Student: What is the target, and where does the antibody sit on it?

Tutor: It is RraB, a ribonuclease E inhibitor from Pseudoalteromonas, possibly just one domain of it. The site spans a helix near the N-terminus, neighbouring strands and loops, and the C-terminal tail. All structures and outcomes here come from computational prediction, and nothing is measured experimentally.

Student: The target sequence is: MMEEFPNDDDGRTLKELAQYGIKTGSKIDIEFYCYAKDLTTAKSICDEKFVSDNYETDIFENEEADSSLESISVYFKKNVILNYENVINEQLELNRILSEFGTKCDGWGALIDSPNS

The starting antibody Fv is: VH: QVQLQESGPGLVKPSETLSLTCSISGVSVSDVLLSWIRQSPGKGLEWIGYIQDGETTNYNPSLKSRLTISVDTSKNQFSLKITSVTAADTAVYYCASTQGGVPLLLLYWGQGTPVTVSS VL: EIVLTQSPATLSVSPGGRASLSCRASQSIENFLSWYQQKPGQAPRLVIYGAYFRVTDISPRFSGSRSGTDFNLTISRMQSGDFAVYFCQQSYDDTWTFGQGTKLEIK

Computed backbone of the complex, before any changes:
Amino acid sequence: MMEEFPNDDDGRTLKELAQYGIKTGSKIDIEFYCYAKDLTTAKSICDEKFVSDNYETDIFENEEADSSLESISVYFKKNVILNYENVINEQLELNRILSEFGTKCDGWGALIDSPNS
Amino acid sequence: QVQLQESGPGLVKPSETLSLTCSISGVSVSDVLLSWIRQSPGKGLEWIGYIQDGETTNYNPSLKSRLTISVDTSKNQFSLKITSVTAADTAVYYCASTQGGVPLLLLYWGQGTPVTVSS
Amino acid sequence: EIVLTQSPATLSVSPGGRASLSCRASQSIENFLSWYQQKPGQAPRLVIYGAYFRVTDISPRFSGSRSGTDFNLTISRMQSGDFAVYFCQQSYDDTWTFGQGTKLEIK
Repeated sequence: MMEEFPNDDDGRTLKELAQYGIKTGSKIDIEFYCYAKDLTTAKSICDEKFVSDNYETDIFENEEADSSLESISVYFKKNVILNYENVINEQLELNRILSEFGTKCDGWGALIDSPNS
Repeated sequence: QVQLQESGPGLVKPSETLSLTCSISGVSVSDVLLSWIRQSPGKGLEWIGYIQDGETTNYNPSLKSRLTISVDTSKNQFSLKITSVTAADTAVYYCASTQGGVPLLLLYWGQGTPVTVSS
Repeated sequence: EIVLTQSPATLSVSPGGRASLSCRASQSIENFLSWYQQKPGQAPRLVIYGAYFRVTDISPRFSGSRSGTDFNLTISRMQSGDFAVYFCQQSYDDTWTFGQGTKLEIK
């Protein structure tokens, strides 16, 4: 069964997931991410009420960054019904908040269950 | 919860047939991809072959002439036979399974069973 | 047959440090690359799939990346449980192959 996906980054991600058998309509953990300029900014993003109310968050410091553009990563995990509309809408809502911090959602992925979860 | 367990003789004589069974619980052998993988100090991890949905087999070409992978749906088991074994077939043998609906990712592994080919 | 070449063979890192492990494919495999962790006496455990995607409960300290046919696994802020052998594996074609492994050991 072939699924039709929009020809953009999100559509390509959905196509890649479908090639692994992770189909649209599945209820699955999605993890979005962005890059923050520093740790203070990353913590402020995670403390935003909309973010803290809707996502499990984590911050990753890259102690050996050779590029100033990717020194701090912020992750946003949420269980969603996987489809293009939901993925787009979550990113739009995140970006409304993230724009106040000079950043944007830079991608996302699905988290498959481990044998221990 | 999907669980896999390998079983079979740990010692096989050269030129004879290596025969292993993997017992599966938590999912039907007909609903997943099931694979044999072996690991040796000389070759590391080597994919042997798989059976998908209890029907379609795919074998590593380097071993294909000596391999049979089959299922027993009544016992929910799948098996491996390698004929004409040599010392090069000495390894730890693992069975592994996909999660239903995610057919390319080996999420569940057995503990492995060592097989030595020695006279 | 698609060959996956891992480097280095052994990498020594202090606890709290950062490891970068390389896997190079002999041809394009798109994003059909997975990373497995194996501790002594245990079966391999899937940690990254699709070049980038973490399995649930794998720490974001684990990060996968790709540039063409070059794939990397980066582990930051190394913890005692991260010292293991790591294998890459491709599922792009009908003949699945593994890299030869990188042993990540305490310095």

How do they meet?

Tutor: Numbering runs sequentially along each chain. I mark antibody residues heavy or light, so unmarked ones are the target's. CDR-H3 and CDR-L1 gather around Y20 at the helix end, while CDR-L2 and the adjoining framework reach from T13 to I112.

Student: What does the substitution light T56S do?

Tutor: It scores level with the start, which remains the baseline, the best design so far. In CDR-L2, serine keeps the backbone-to-backbone hydrogen bond with I112 but loses a second bond to that backbone and the packing on D113. Those extras apparently matter little.

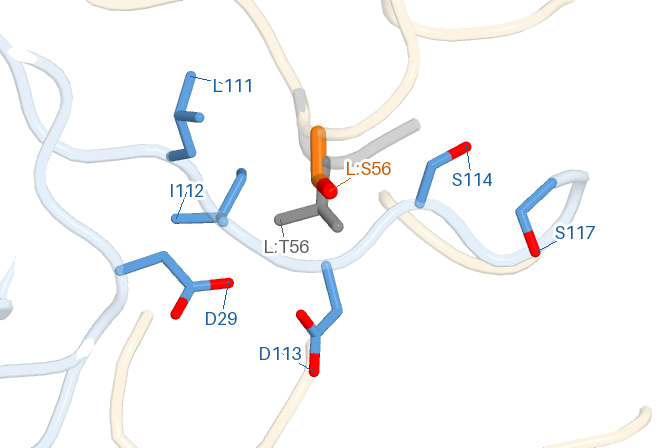
Light T56S near target I112 and D113, with the old side chain gray, the new one orange and target residues blue. Only one of the repeated predictions is pictured each time, with dashes for its possible hydrogen bonds; the text goes by what most predictions agree on, which may be fewer bonds.

Student: And heavy P103T?

Tutor: This candidate is a better predicted binder and becomes the baseline. The CDR-H3 proline rests against Y20 and G21. Threonine still touches Y20 and adds a backbone-to-backbone hydrogen bond with it, plausibly because it has the amide hydrogen that proline lacks. Heavy Q99 also gains a bond to the D113 backbone.

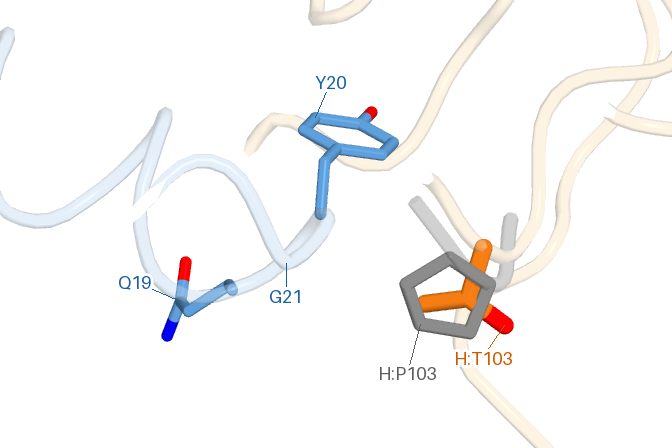
Heavy P103T beside target Q19, Y20 and G21.

Student: What about heavy V102G+T103R?

Tutor: It scores below the baseline. Glycine, like the valine, only grazes the target. Arginine merely brushes Q19 and Y20, giving up threonine's backbone bond, and heavy L107 leaves I112 for P115. The loop may be shifting, though either substitution could be responsible.

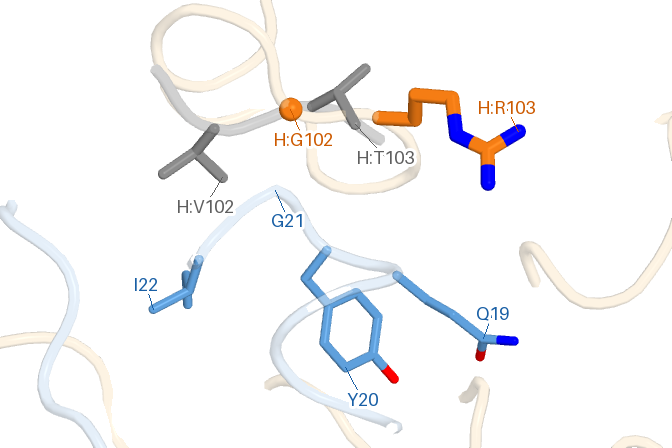
Heavy V102G+T103R near target Y20, G21 and I22.

Student: How does heavy L104D + light F53I fare?

Tutor: It is a far poorer predicted binder. In the baseline, heavy L104 lies against Y20, and light F53 against T13 and L17. The candidate has no reliable placement, so its contacts are unknown. A charge beside an aromatic ring and a smaller side chain on the helix could both be costly.

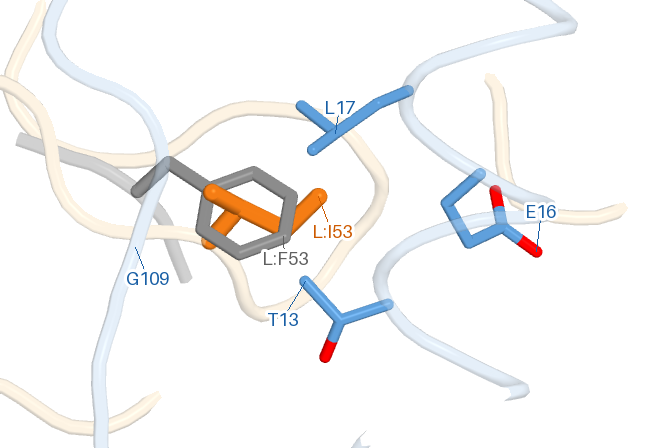
Light F53I with target T13, E16, L17 and G109.

Student: What happens with light F32L+Y52R?

Tutor: The pair scores far above the baseline and replaces it. Leucine in CDR-L1 covers Q19 and Y20 as phenylalanine does. In CDR-L2, a tyrosine with no lasting contact becomes an arginine that hydrogen bonds to T13 and forms a salt bridge with E16. Light E30 also gains a bond to Q19. A positive charge suits this acidic spot, but neither substitution is tested alone.

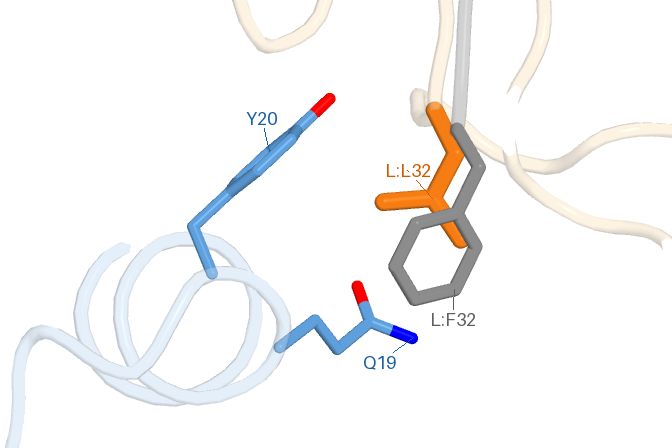
Light F32L against target Q19 and Y20.

Student: Suppose we take heavy Y108F + light Y49I.

Tutor: That scores far below the baseline. Heavy F108 retains tyrosine's contact with P115. Light Y49, a framework residue, spans L17, Y20, I22 and I112 and hydrogen bonds to the A110 backbone, whereas isoleucine reaches only I112. Light V55 loses I112 too. I suspect the missing ring and hydroxyl at light 49, since they link helix and tail.

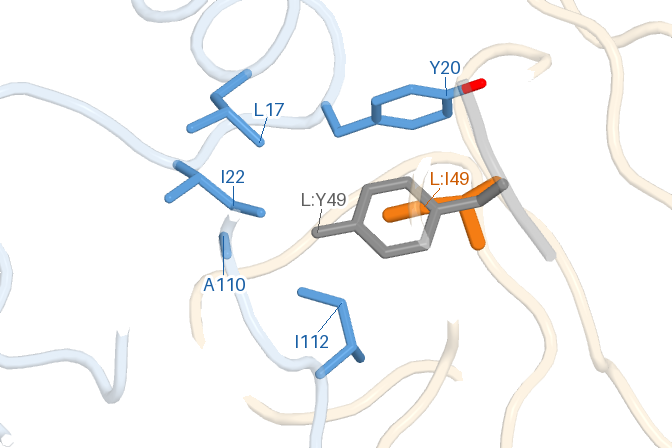
Light Y49I among target L17, Y20, I22, A110 and I112.

Student: And light G50R+T56L?

Tutor: It is a much poorer predicted binder. In the baseline, these CDR-L2 positions make backbone hydrogen bonds, light G50 to Y20 and light T56 to I112. The candidate's position is too uncertain to read contacts from. Glycine's close approach may leave no room for arginine, but the leucine could also contribute.

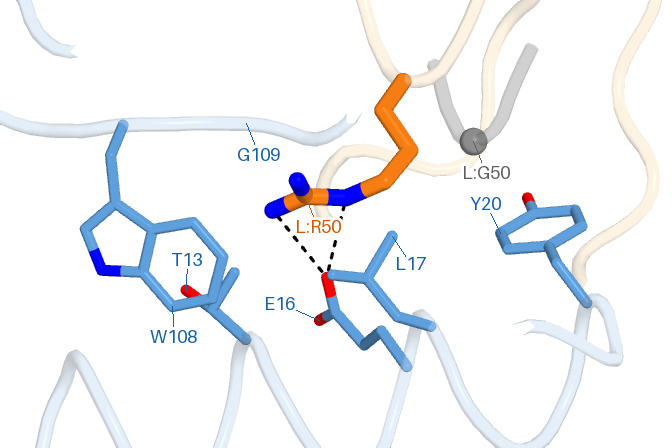
Light G50R near target E16, L17 and Y20.

Student: Where does heavy T103I+L105N land?

Tutor: It scores below the baseline. Isoleucine keeps the backbone-to-backbone bond with Y20, but lacks the hydroxyl with which threonine makes a further bond here. Asparagine still touches Y20, though it offers a more polar surface than leucine. Either change could explain the drop.

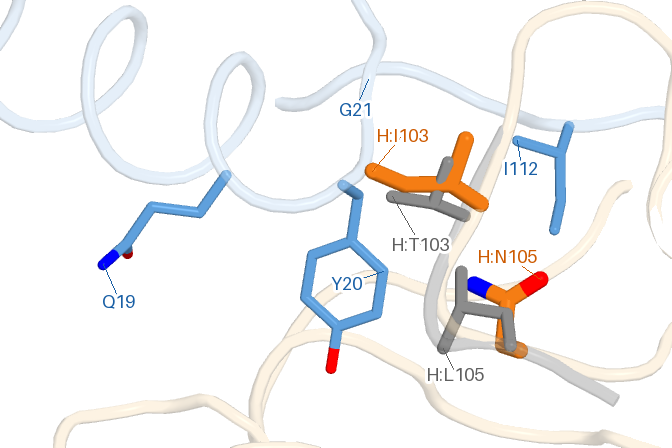
Heavy T103I+L105N around target Y20.

Student: What does heavy V102L do alone?

Tutor: It scores about the same, so the baseline stands. Valine only skims Y20 and I22, while the longer leucine settles against G21, I22 and I112, and heavy L105 reaches I112 too. The added contact brings no predicted gain, and the contacts do not show why.

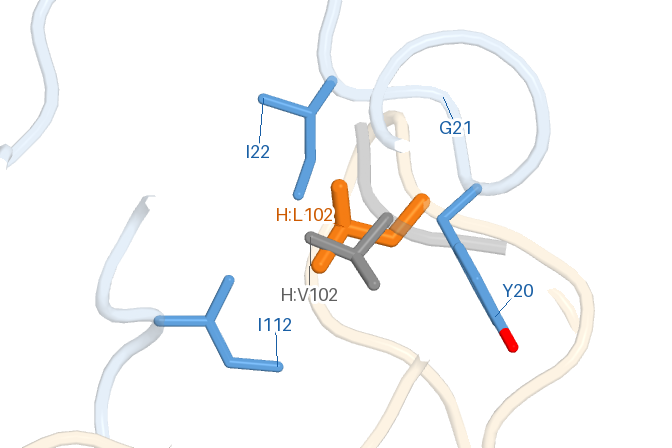
Heavy V102L near target G21, I22 and I112.

Student: How about heavy Q99N+L105Y?

Tutor: This one is a far poorer predicted binder. Glutamine's faint contact with D113 disappears with the shorter asparagine. Tyrosine touches I112 as well as Y20, and light L33 gains a backbone bond to Y20, but heavy T103 loses its own. The bulkier ring may push CDR-H3 out of position.

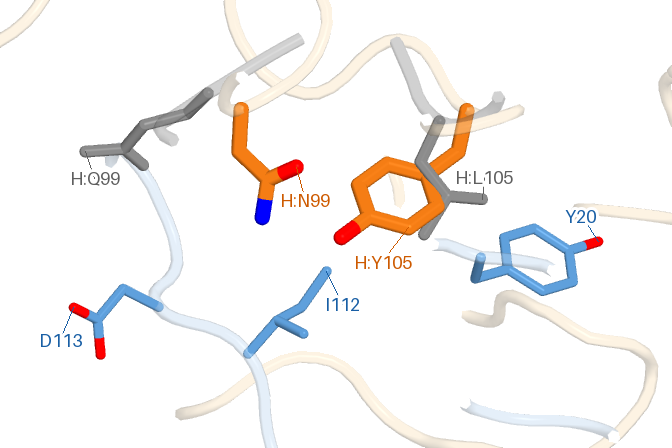
Heavy Q99N+L105Y with target Y20, I112 and D113.

Student: And heavy L105G + light F53Y?

Tutor: It scores well below the baseline, a large drop. Glycine abandons leucine's contact with Y20. Tyrosine keeps L17 and G109, adds Y20 and hydrogen bonds to E16, but leaves T13. Meanwhile light E30 and L32 lose Q19, and light Y49 loses L17. The fit along the helix seems disturbed, by one substitution or both.

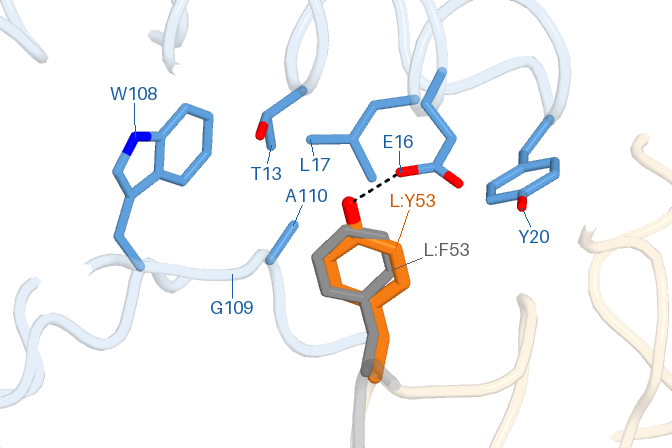
Light F53Y beside target T13, E16, L17, Y20 and G109.

Student: What comes of heavy G101A + light S91Y?

Tutor: It is a much poorer predicted binder. Heavy G101 sits at the fringe of Y20, G21 and I22, and light S91, in CDR-L3, just brushes Y20. No dependable arrangement emerges for the candidate. Both residues grow, so crowding is plausible, and glycine may also permit a loop shape that alanine resists.

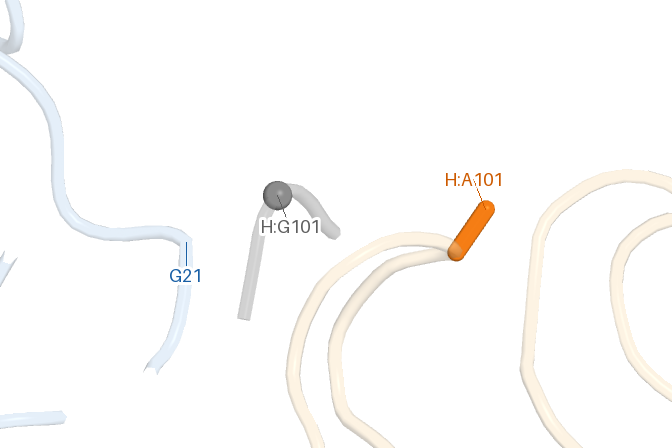
Heavy G101A near target G21, overlaid on the baseline's pose.

Student: What about heavy L107Q + light Y49S?

Tutor: The candidate scores far below the baseline. In CDR-H3, glutamine trades leucine's packing on I112 for a hydrogen bond to the D113 backbone. Serine only grazes Y20 and I112, losing tyrosine's broad packing and its A110 bond. Heavy T103 also loses its backbone bond with Y20. As with light Y49I, removing the ring is the likely problem.

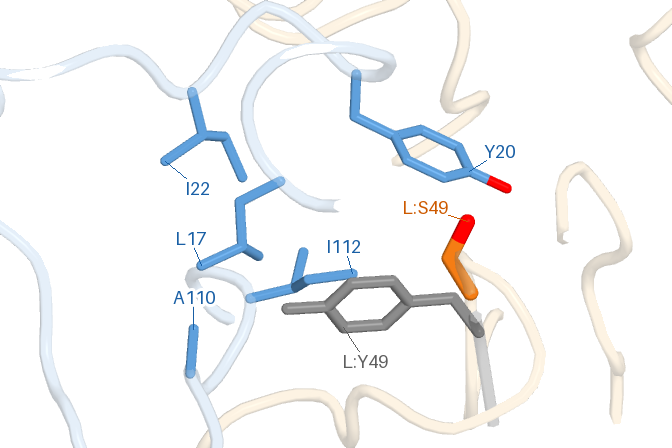
Light Y49S among target L17, Y20, I22, A110 and I112.

Student: And heavy L107Q + light T56S?

Tutor: That is a better predicted binder, and it becomes the baseline. Glutamine now holds on to I112 while bonding to the D113 backbone. Serine keeps both bonds to I112, though not the packing on D113. Heavy Y108 gains a hydrogen bond to D113, and light R45 one to the S114 backbone.

Light T56S alone was neutral in the starting design, which hints that glutamine helps, although the background differs. The result also strengthens the case against light Y49S.

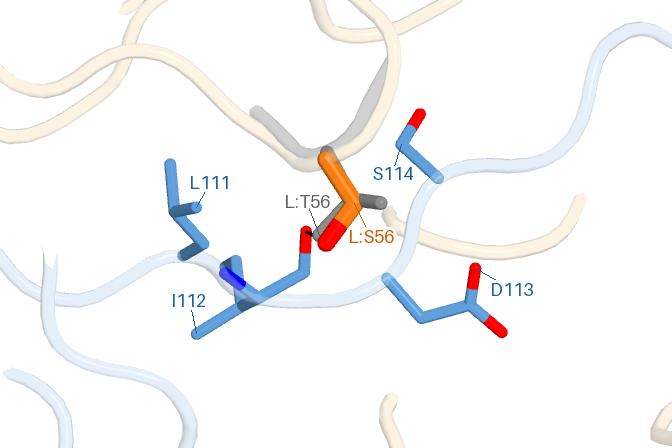
Light T56S beside target L111, I112, D113 and S114.

Student: What does light S56D change?

Tutor: It scores on a par with the baseline and is not kept. Aspartate preserves the backbone-to-backbone bond with I112, loses serine's second bond and touches L111. It forms a salt bridge with K77 but also approaches the negative D29, so attraction and repulsion may cancel.

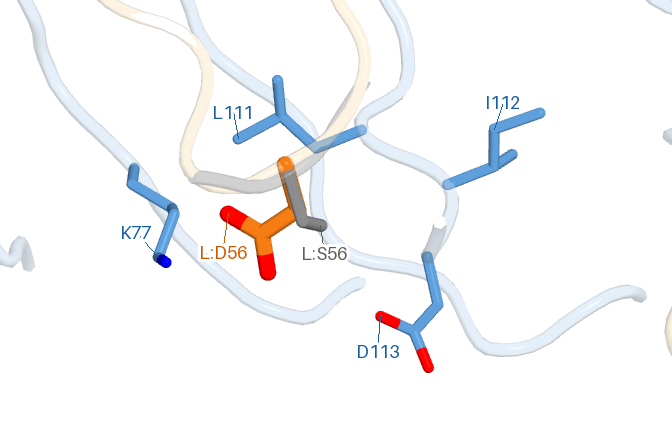
Light S56D with target K77, L111 and I112.

Student: How does heavy L105V + light R52W compare?

Tutor: It is neither a better nor a poorer predicted binder, and the baseline stays. Valine maintains the nonpolar contact with Y20. Tryptophan hardly reaches E16, giving up arginine's salt bridge and T13 bond. New contacts, including light N31 on E16 and heavy Q107 with S114, may compensate. So the salt bridge looks dispensable here, which cautions against crediting it with the earlier large gain.

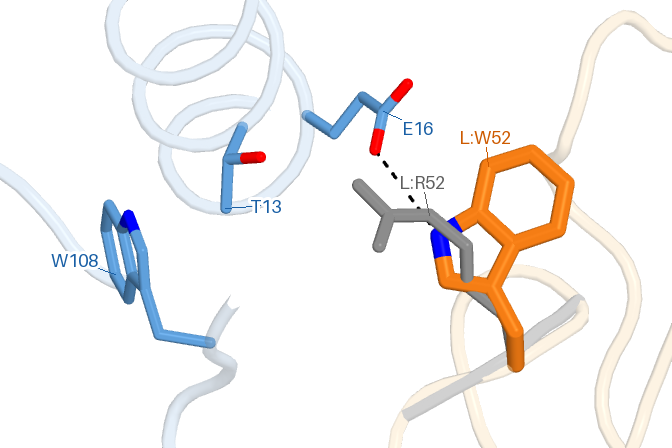
Light R52W near target T13, E16 and W108.

Student: And light S56G?

Tutor: It scores much the same as the baseline, which is unchanged. Glycine loses serine's second bond to I112 but keeps the backbone-to-backbone one. Threonine, serine, aspartate and glycine all make that bond, suggesting that the main chain does the work here.

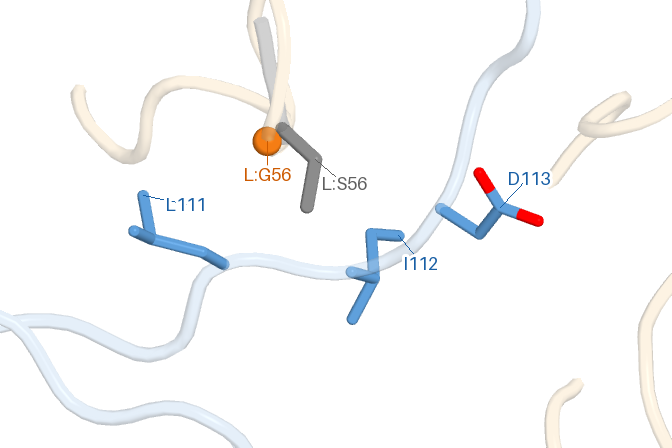
Light S56G beside target L111, I112 and D113.

Student: Which design is best overall?

Tutor: The one carrying heavy P103T+L107Q and light F32L+Y52R+T56S. It is a far better predicted binder than the start, with a confidently modelled interface. Its sequence is: VH: QVQLQESGPGLVKPSETLSLTCSISGVSVSDVLLSWIRQSPGKGLEWIGYIQDGETTNYNPSLKSRLTISVDTSKNQFSLKITSVTAADTAVYYCASTQGGVTLLLQYWGQGTPVTVSS VL: EIVLTQSPATLSVSPGGRASLSCRASQSIENLLSWYQQKPGQAPRLVIYGARFRVSDISPRFSGSRSGTDFNLTISRMQSGDFAVYFCQQSYDDTWTFGQGTKLEIK

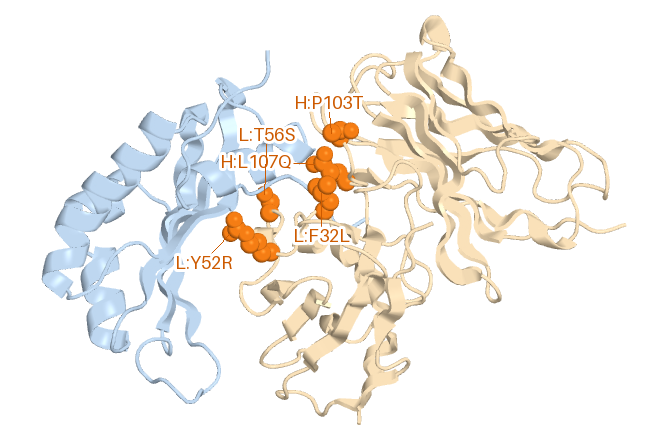
The final complex, with the target pale blue, the antibody pale orange and side chains that differ from the start as orange spheres.

Student: So what does this target want from a binder?

Tutor: The predictions favor enclosing Y20 while also holding the tail around I112. Around Y20, they favor threonine at heavy 103 for its backbone bond, and nonpolar side chains at heavy 104, heavy 105 and light 32. Light Y49 links helix and tail with its ring and hydroxyl, and light F53 covers T13 and L17. Glutamine at heavy 107 and tyrosine at heavy 108 supply hydrogen bonds to D113. Arginine at light 52 suits E16 but appears replaceable, and light 56 accepts several small side chains.

The predictions argue against shrinking light Y49, enlarging light G50, heavy G101 or light S91, and putting polar residues, glycine or a large ring in place of the CDR-H3 leucines on Y20. These warnings come from paired substitutions, so the blame on any one position remains an inference.